The binder covers a broad, mixed surface on an ASCH domain-containing protein from Actinomycetes. It runs from a proline-rich stretch near the target's N-terminus, across a loop bearing an exposed tryptophan, to helices that mix acidic and aromatic side chains. The binder is an 84-residue minibinder. All structures and binding effects here are computed predictions, with no experimental measurement behind them.

Target sequence: MDDRARSPEPHVVDAFWADARVRSGLAGEEIYQGRSSAAALCPPAWAFGDSRRMADELCRLVLDGTKTATAGAWWEFGDEPLPDAGELSIVCDGDGRPRALLRLTRVRRVRFDEVDAEHARAEGEGDRSLESWRRDHQAFFERIDDGEHPFRPDMEVVLQEFEVLARA

Starting binder: MSERYRLYYEDGKLRFRFYFSDDKARYVEAFRKGGQRYRLEAELDDGRLTVTATNENYGSYVQFVYPDPRRIDLEKAFRYLRRR

Folding the sequences together gives this model.
Amino acid sequence: MDDRARSPEPHVVDAFWADARVRSGLAGEEIYQGRSSAAALCPPAWAFGDSRRMADELCRLVLDGTKTATAGAWWEFGDEPLPDAGELSIVCDGDGRPRALLRLTRVRRVRFDEVDAEHARAEGEGDRSLESWRRDHQAFFERIDDGEHPFRPDMEVVLQEFEVLARA
Amino acid sequence: MSERYRLYYEDGKLRFRFYFSDDKARYVEAFRKGGQRYRLEAELDDGRLTVTATNENYGSYVQFVYPDPRRIDLEKAFRYLRRR
Repeated sequence: MDDRARSPEPHVVDAFWADARVRSGLAGEEIYQGRSSAAALCPPAWAFGDSRRMADELCRLVLDGTKTATAGAWWEFGDEPLPDAGELSIVCDGDGRPRALLRLTRVRRVRFDEVDAEHARAEGEGDRSLESWRRDHQAFFERIDDGEHPFRPDMEVVLQEFEVLARA
Repeated sequence: MSERYRLYYEDGKLRFRFYFSDDKARYVEAFRKGGQRYRLEAELDDGRLTVTATNENYGSYVQFVYPDPRRIDLEKAFRYLRRR
């Protein structure tokens, strides 16, 4: 069984975006703010985790309101500025179906060992405890390690809080 | 018409550029960054440019629709490839 999340068909993403921008009020907000049609570009589409099952599971948590945050490893950002609050994206399930339009509300760069219980609860995984968050995220970062960025408790992570603007 | 592309660095950022005039075009390129393998797929189909970046080691992806090739920033794409 192929355990990798499938990427979406572009036309499905485009159709989701066209509908979501209207339902979320972004189309009206864009006109009010004087933005051009170029500013209404489709946000990037992606899926959580490193497997189809994880993508489905975490997407479900977003859709039911349990998961309002995500975390990524510092090396994925290199020397680039962190993403800004207001940045949009489309999260898909494990079959590549767009499911939610997300807007970032807060972005922080912190040490892994300094992530607090409030963030662990916002990620919404497992029993939502800090202990489970640390165990599960260490295991995740160790699985995606490319041999150049071994996990360290004092490594930095990028915490991203978000809100759901529209659902499929 | 054949489509040509080039990976290059601009202001320290890895970018690519299409060289094509019109019509449908498709290409696939594998490259390495940070010790990992990536697959870039780009498709132009009558006013829609789709770029999908996949981490071949872990199977994560990000897809952009209608990006300006000169403004595509692959470093930003990597931000989506390993989220939990």

Each step mutates the reference, the best design so far, and is compared with it.

Step 1 is Gln63Leu, and predicted binding is much weaker. Binder Gln63, on the sixth strand, pairs its backbone with target Ala45, while its side chain rests on target Pro8 and hydrogen-bonds to that residue's backbone. Leucine cannot make the side-chain bond, which may be why no reliable complex emerges.

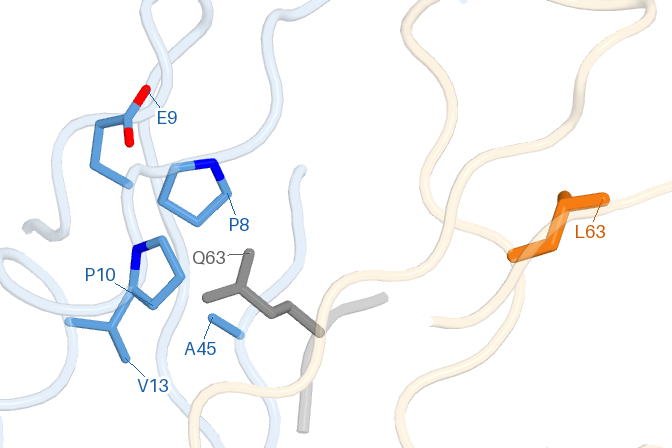
Gln63Leu overlaid on the earlier pose near target Pro8, Pro10 and Ala45, with the old side chain gray, the new one orange and target residues blue. Dashes in these pictures mark polar contacts in a single prediction; the text follows the consensus of the predictions, so the two can differ.

Step 2, Gln63Ile, also makes predicted binding much weaker. Isoleucine generally suits strands, but it too lacks the amide that reaches target Pro8, and the binder's placement is again uncertain.

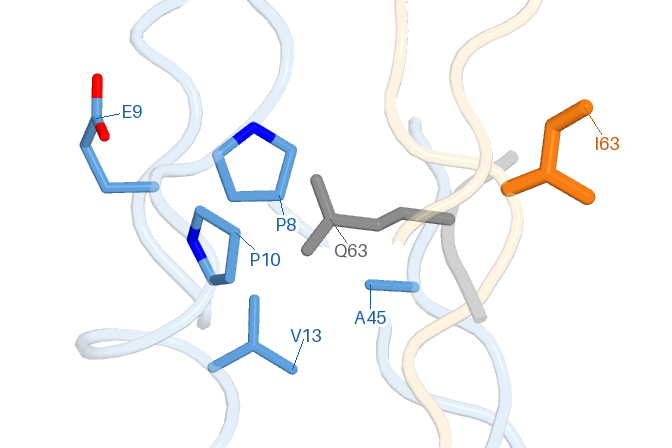
Gln63Ile overlaid on the earlier pose, beside target Pro8, Pro10 and Ala45.

With Thr50Ser/Arg79Ile/Tyr80Ile in step 3, predicted binding is far weaker. In the reference, binder Thr50, on the fifth strand, touches target Pro10. On the binder's helix, Arg79 lies against target Phe77 and Pro83 and forms a salt bridge with Glu87, while its neighbor Tyr80 covers target Pro44 and Trp46 and hydrogen-bonds to the same glutamate. Isoleucines offer that acid no partner, a plausible cost, but without a dependable pose the three mutations cannot be separated.

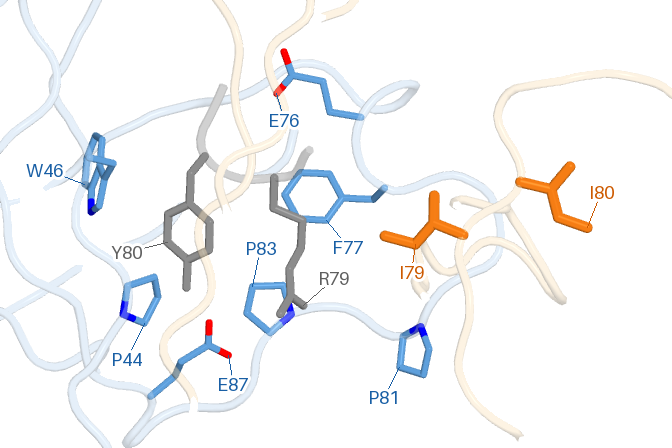
Arg79Ile and Tyr80Ile overlaid on the earlier pose, among target Pro44, Trp46, Phe77 and Glu87.

Step 4 introduces Asn57Arg, and predicted binding is stronger. This binder loop position only grazes target Arg4 before and after. Elsewhere, binder Arg82 gains a hydrogen bond to the backbone of target Ile144, and binder Gln63 stops resting on target Pro8. The contacts give no clear reason for the gain. This variant becomes the reference.

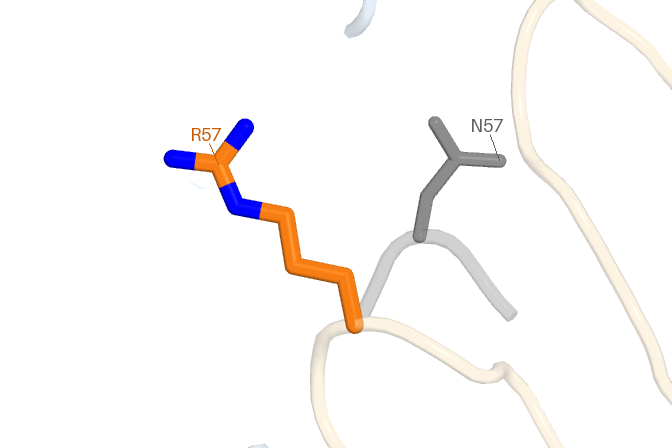
Asn57Arg, with no target residue near enough to be drawn.

Predicted binding is weaker for step 5, Phe64Leu/Phe78Thr/Arg79Asn. On the binder's sixth strand, Leu64 keeps the phenylalanine's contact with target Pro44. On the helix, Thr78 gives up a marginal touch on target Glu76. The larger change is at binder position 79, where arginine reaches target Phe77, the Pro81 backbone and Glu87, but the short, neutral asparagine only brushes Glu80. The missing salt bridge is a likely contributor, though it is not tested alone.

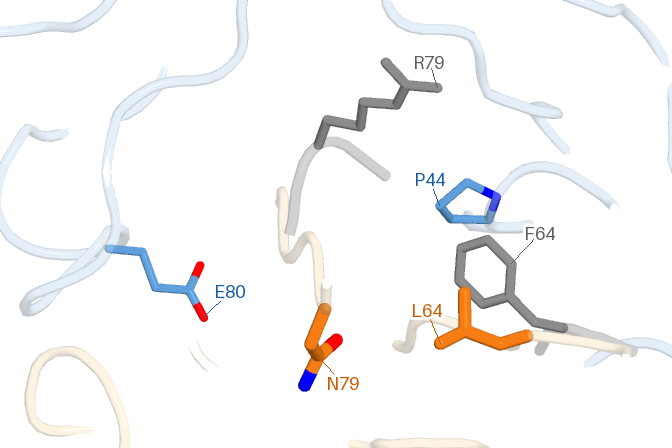
Arg79Asn and Phe64Leu near target Pro44 and Glu80, with the old binder overlaid on the new pose.

Step 6 tries Gln63Leu on the Arg57 reference, and predicted binding is much weaker. The glutamine here leans on target Pro10 and still bonds to the Pro8 backbone. Without it, the binder again finds no trustworthy placement.

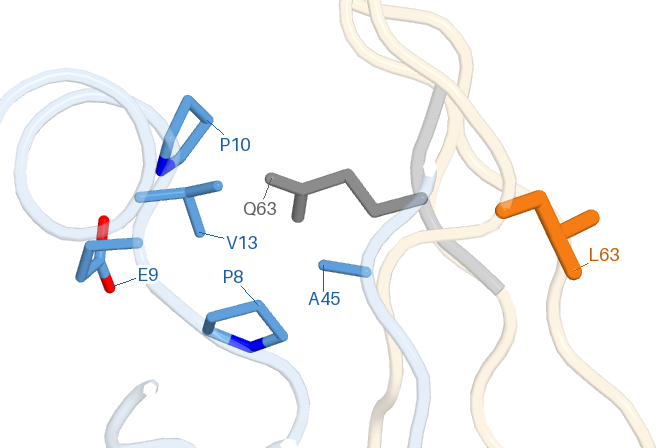
Gln63Leu overlaid on the earlier pose, next to target Pro8, Pro10 and Val13.

Tyr58Gln, step 7, weakens predicted binding. From a binder loop, Tyr58 lies against target Asp50 and hydrogen-bonds to the Arg143 backbone. Glutamine instead touches target Ile144 and bonds to its backbone, while binder Arg82 loses its own bond there. The two binder residues may compete for that backbone, so the new hydrogen bond need not be a net gain.

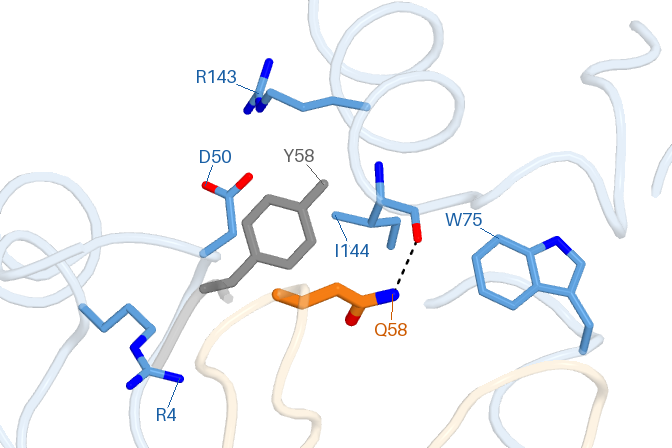
Tyr58Gln with target Asp50, Arg143 and Ile144.

In step 8, Tyr80Ile/Arg84Tyr, predicted binding is weaker. Arg84, the binder's C-terminal residue, sits among target Met54, Asp136, His137 and Phe140. It forms a salt bridge with target Glu125 and hydrogen-bonds to the Asp136 backbone, while its own backbone bonds to target Thr70 and Ala71. Tyr84 makes no lasting contact, and neither does Ile80, which abandons target Pro44, Trp46 and Glu87. Either loss could account for the result.

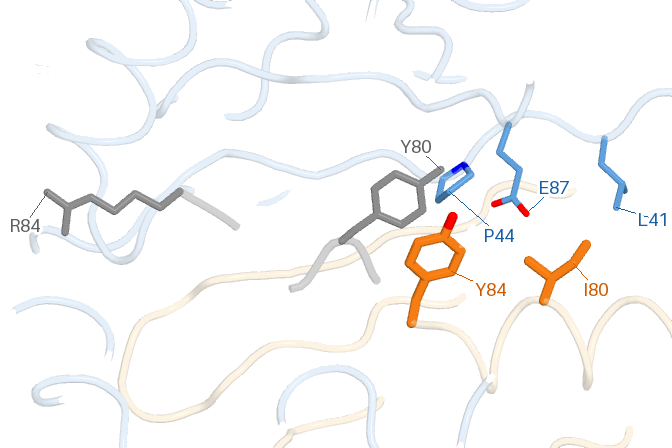
Arg84Tyr and Tyr80Ile with target Leu41, Pro44 and Glu87, the old binder overlaid on the new pose.

Step 9 combines Gln63Phe/Phe64Met/Arg83Ser, giving much weaker predicted binding. The mutations remove the amide that bonds to target Pro8, the ring on target Pro44, and a binder loop arginine that lies on target Trp46 and bonds to Gln160. The modelled complex is too uncertain to show new contacts, although the result fits the earlier sensitivity of binder position 63.

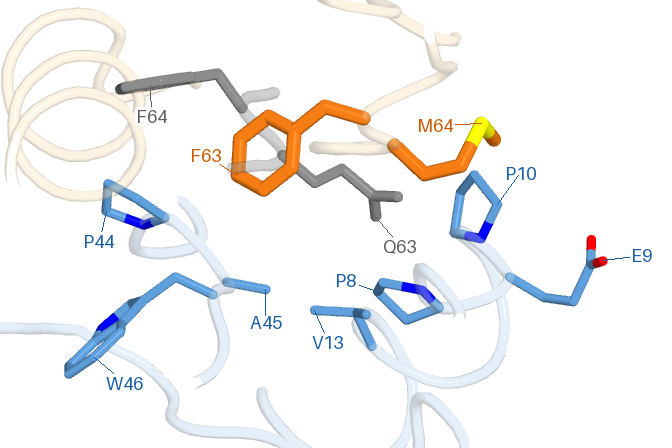
Gln63Phe and Phe64Met overlaid on the earlier pose, near target Pro8, Pro10, Pro44 and Trp46.

For Gln63Leu/Lys76Phe in step 10, predicted binding is much weaker. Binder Lys76 has only a glancing contact with target Glu80, and no convincing pose forms with phenylalanine there. Gln63Leu alone does the same to this reference, so little can be learned about the second mutation.

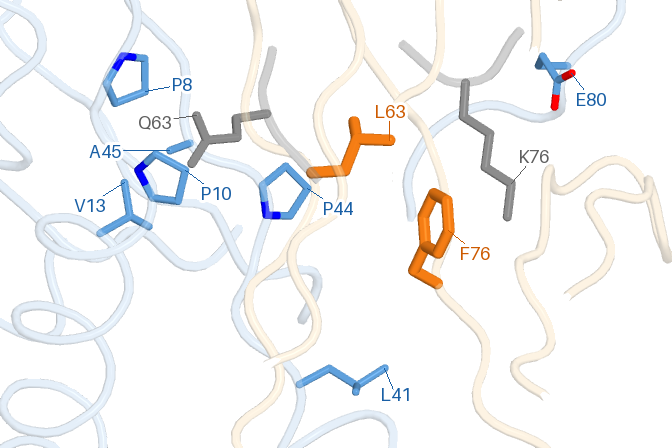
Gln63Leu and Lys76Phe with target Pro8, Pro10, Ala45 and Glu80.

Step 11, Arg26Thr/Tyr61Ser/Gln63Leu, yields weaker predicted binding. Binder position 26, on the third strand, has no consistent target contact either way. On the sixth strand, Tyr61 spreads over target Arg6, Ser7, Pro8, Trp46 and Ala47, whereas the small serine touches and hydrogen-bonds to Ser7 alone. This time a pose holds: binder Leu63 nestles against target Pro8, Pro10 and Val13 and keeps the backbone pairing with Ala45, but lacks the bond to Pro8. Leucine can therefore fit in some settings, perhaps because the smaller residue at 61 lets the strand adjust.

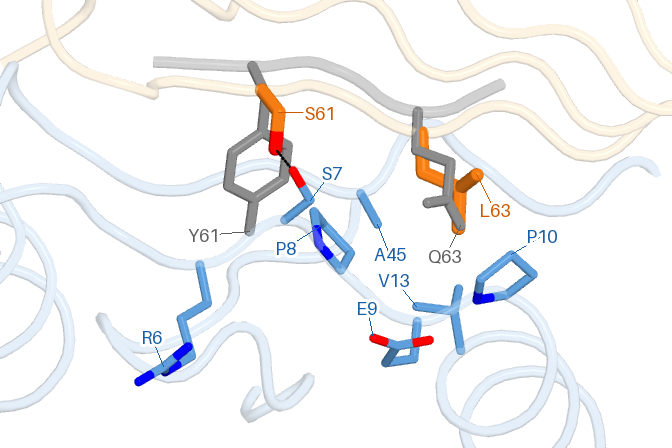
Tyr61Ser and Gln63Leu along target Arg6, Ser7, Pro8, Pro10 and Val13.

Step 12 makes Arg82Ser/Arg83Leu, and predicted binding is stronger. In the binder's C-terminal loop, Ser82 replaces a salt bridge to target Glu76 with a hydrogen bond and lets go of Ile144. Leu83 loses the bond to target Gln160 but keeps the contact with Trp46 and the backbone pairing with Gly49. Binder Gln36 now bonds to the target's Ile144 backbone, binder Tyr61 bonds to its Arg6 backbone, and binder Val62 meets its Trp46. Leucine suits an aromatic neighbor, and thinning a run of arginines may ease repulsion, but neither mutation can be credited alone. Both enter the reference.

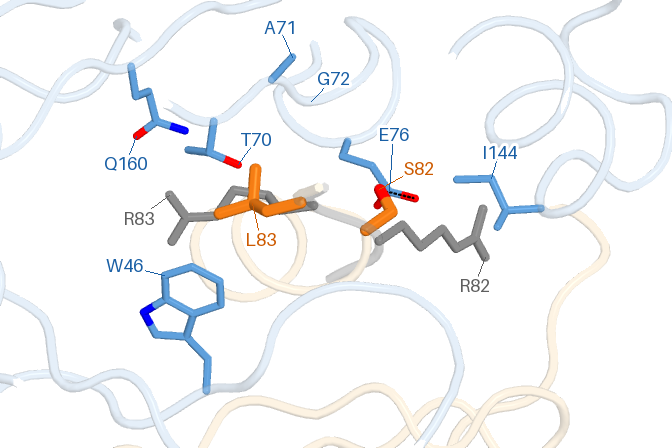
Arg83Leu and Arg82Ser with target Trp46, Glu76, Ile144 and Gln160.

After Glu75Asp in step 13, predicted binding is essentially unchanged. On the binder's helix, Glu75 rests against target Glu80, and the shorter aspartate keeps a negative charge close to that acid. Binder Lys13 loses a salt bridge to target Asp79, and binder Tyr61 its bond to target Arg6, at no evident cost. The reference keeps glutamate.

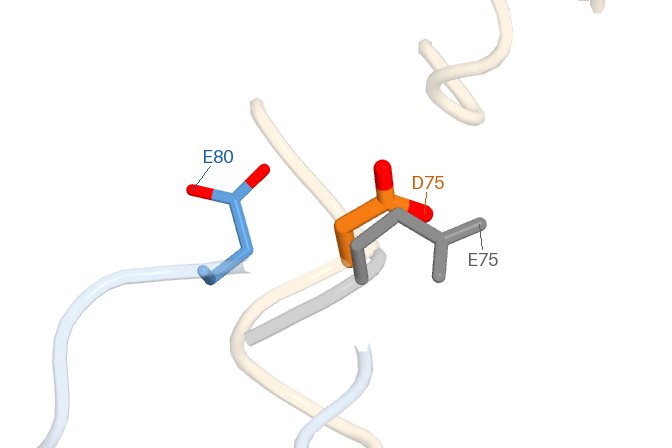
Glu75Asp beside target Glu80.

Step 14 returns to Gln63Leu, and predicted binding is much weaker. The glutamine's bond to target Pro8 and contact with Pro10 persist in this reference, and the revised C-terminal loop does not secure a pose once it is replaced.

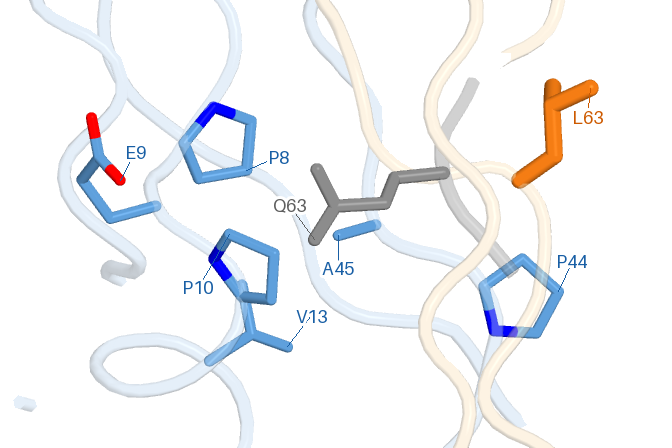
Gln63Leu overlaid on the earlier pose, with target Pro8, Pro10, Pro44 and Ala45.

Arg84Leu, in step 15, leaves predicted binding far weaker. The salt bridge to target Glu125, the contacts with Met54, His137 and Phe140, and the backbone hydrogen bonds all disappear. Binder Leu84 merely skims target Glu76, and the pose shifts. This isolated mutation suggests that the arginine's reach and charge anchor the C-terminus, despite the like charge of nearby target Arg143.

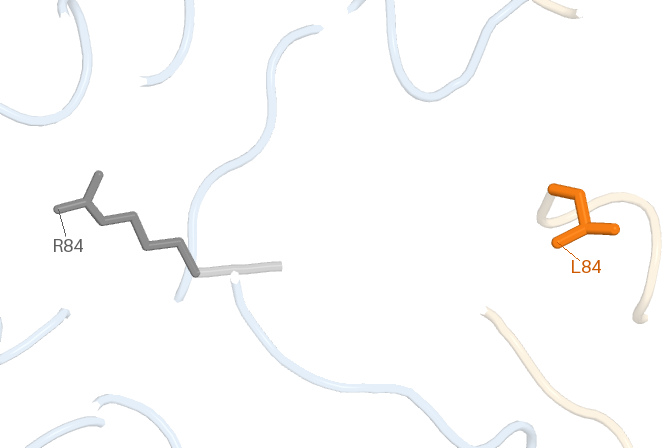
Arg84Leu with the old binder overlaid on the new pose and no target residue within drawing range.

With Gln36Arg/Tyr58Thr/Pro67Arg in step 16, predicted binding is stronger. On the binder's fourth strand, Arg36 trades the bond to target Ile144 for contact with Trp75 and a salt bridge to Glu148. Binder Thr58 stays on target Ile144 but releases Asp50 and Arg143. Binder Arg67 keeps the contact with target Leu41 and adds a backbone hydrogen bond to Ala39, plausibly because it has the backbone NH that proline lacks. Binder Gly35 and Tyr38 also gain hydrogen bonds, to target Glu148 and Glu76 respectively. The contributions cannot be separated, and all three mutations are kept.

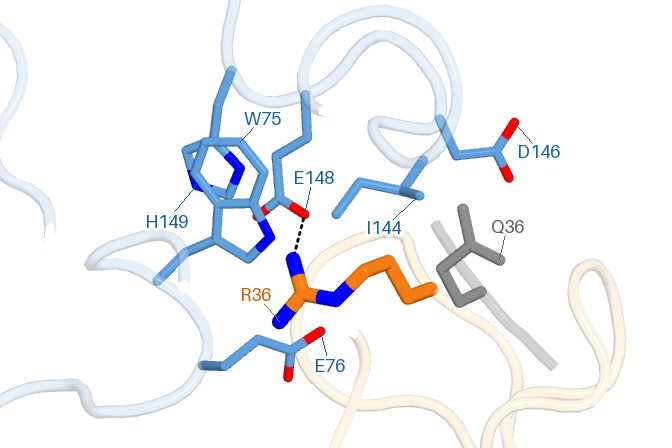
Gln36Arg with target Trp75, Glu76, Ile144 and Glu148.

This design is the best overall, with much stronger predicted binding than the start and a confidently modelled interface. It carries Gln36Arg/Asn57Arg/Tyr58Thr/Pro67Arg/Arg82Ser/Arg83Leu. In this complex, binder Arg57 also forms a salt bridge with target Asp146 and bonds to the backbones of target Arg143 and Ile144.

Final binder: MSERYRLYYEDGKLRFRFYFSDDKARYVEAFRKGGRRYRLEAELDDGRLTVTATNERTGSYVQFVYRDPRRIDLEKAFRYLSLR

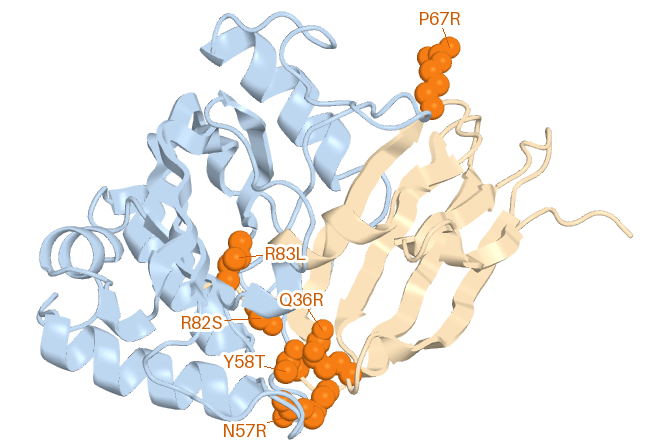
The whole final complex, with the target pale blue, the binder pale orange and side chains that differ from the start as orange spheres.

Against this target, the predictions favor a binder strand that pairs with the backbone of target Ala39, Leu41 and Ala45, with glutamine at binder position 63 to bond to target Pro8. They also favor arginine at 84, reaching target Glu125. Evidence from combined mutations supports aromatic residues at binder positions 61 and 80 around target Trp46, leucine at 83 beside a small polar residue at 82, and a residue other than proline at 67. Long, positive side chains at binder positions 36, 57 and 79 suit target Glu148, Asp146 and Glu87, respectively. Binder position 75 accepts either acid, and 58 can be threonine in the final combination, though glutamine alone fares worse than tyrosine. The predictions argue against hydrophobic replacements for binder Gln63 or Arg84, and against stripping the helix of the side chains that reach target Glu87.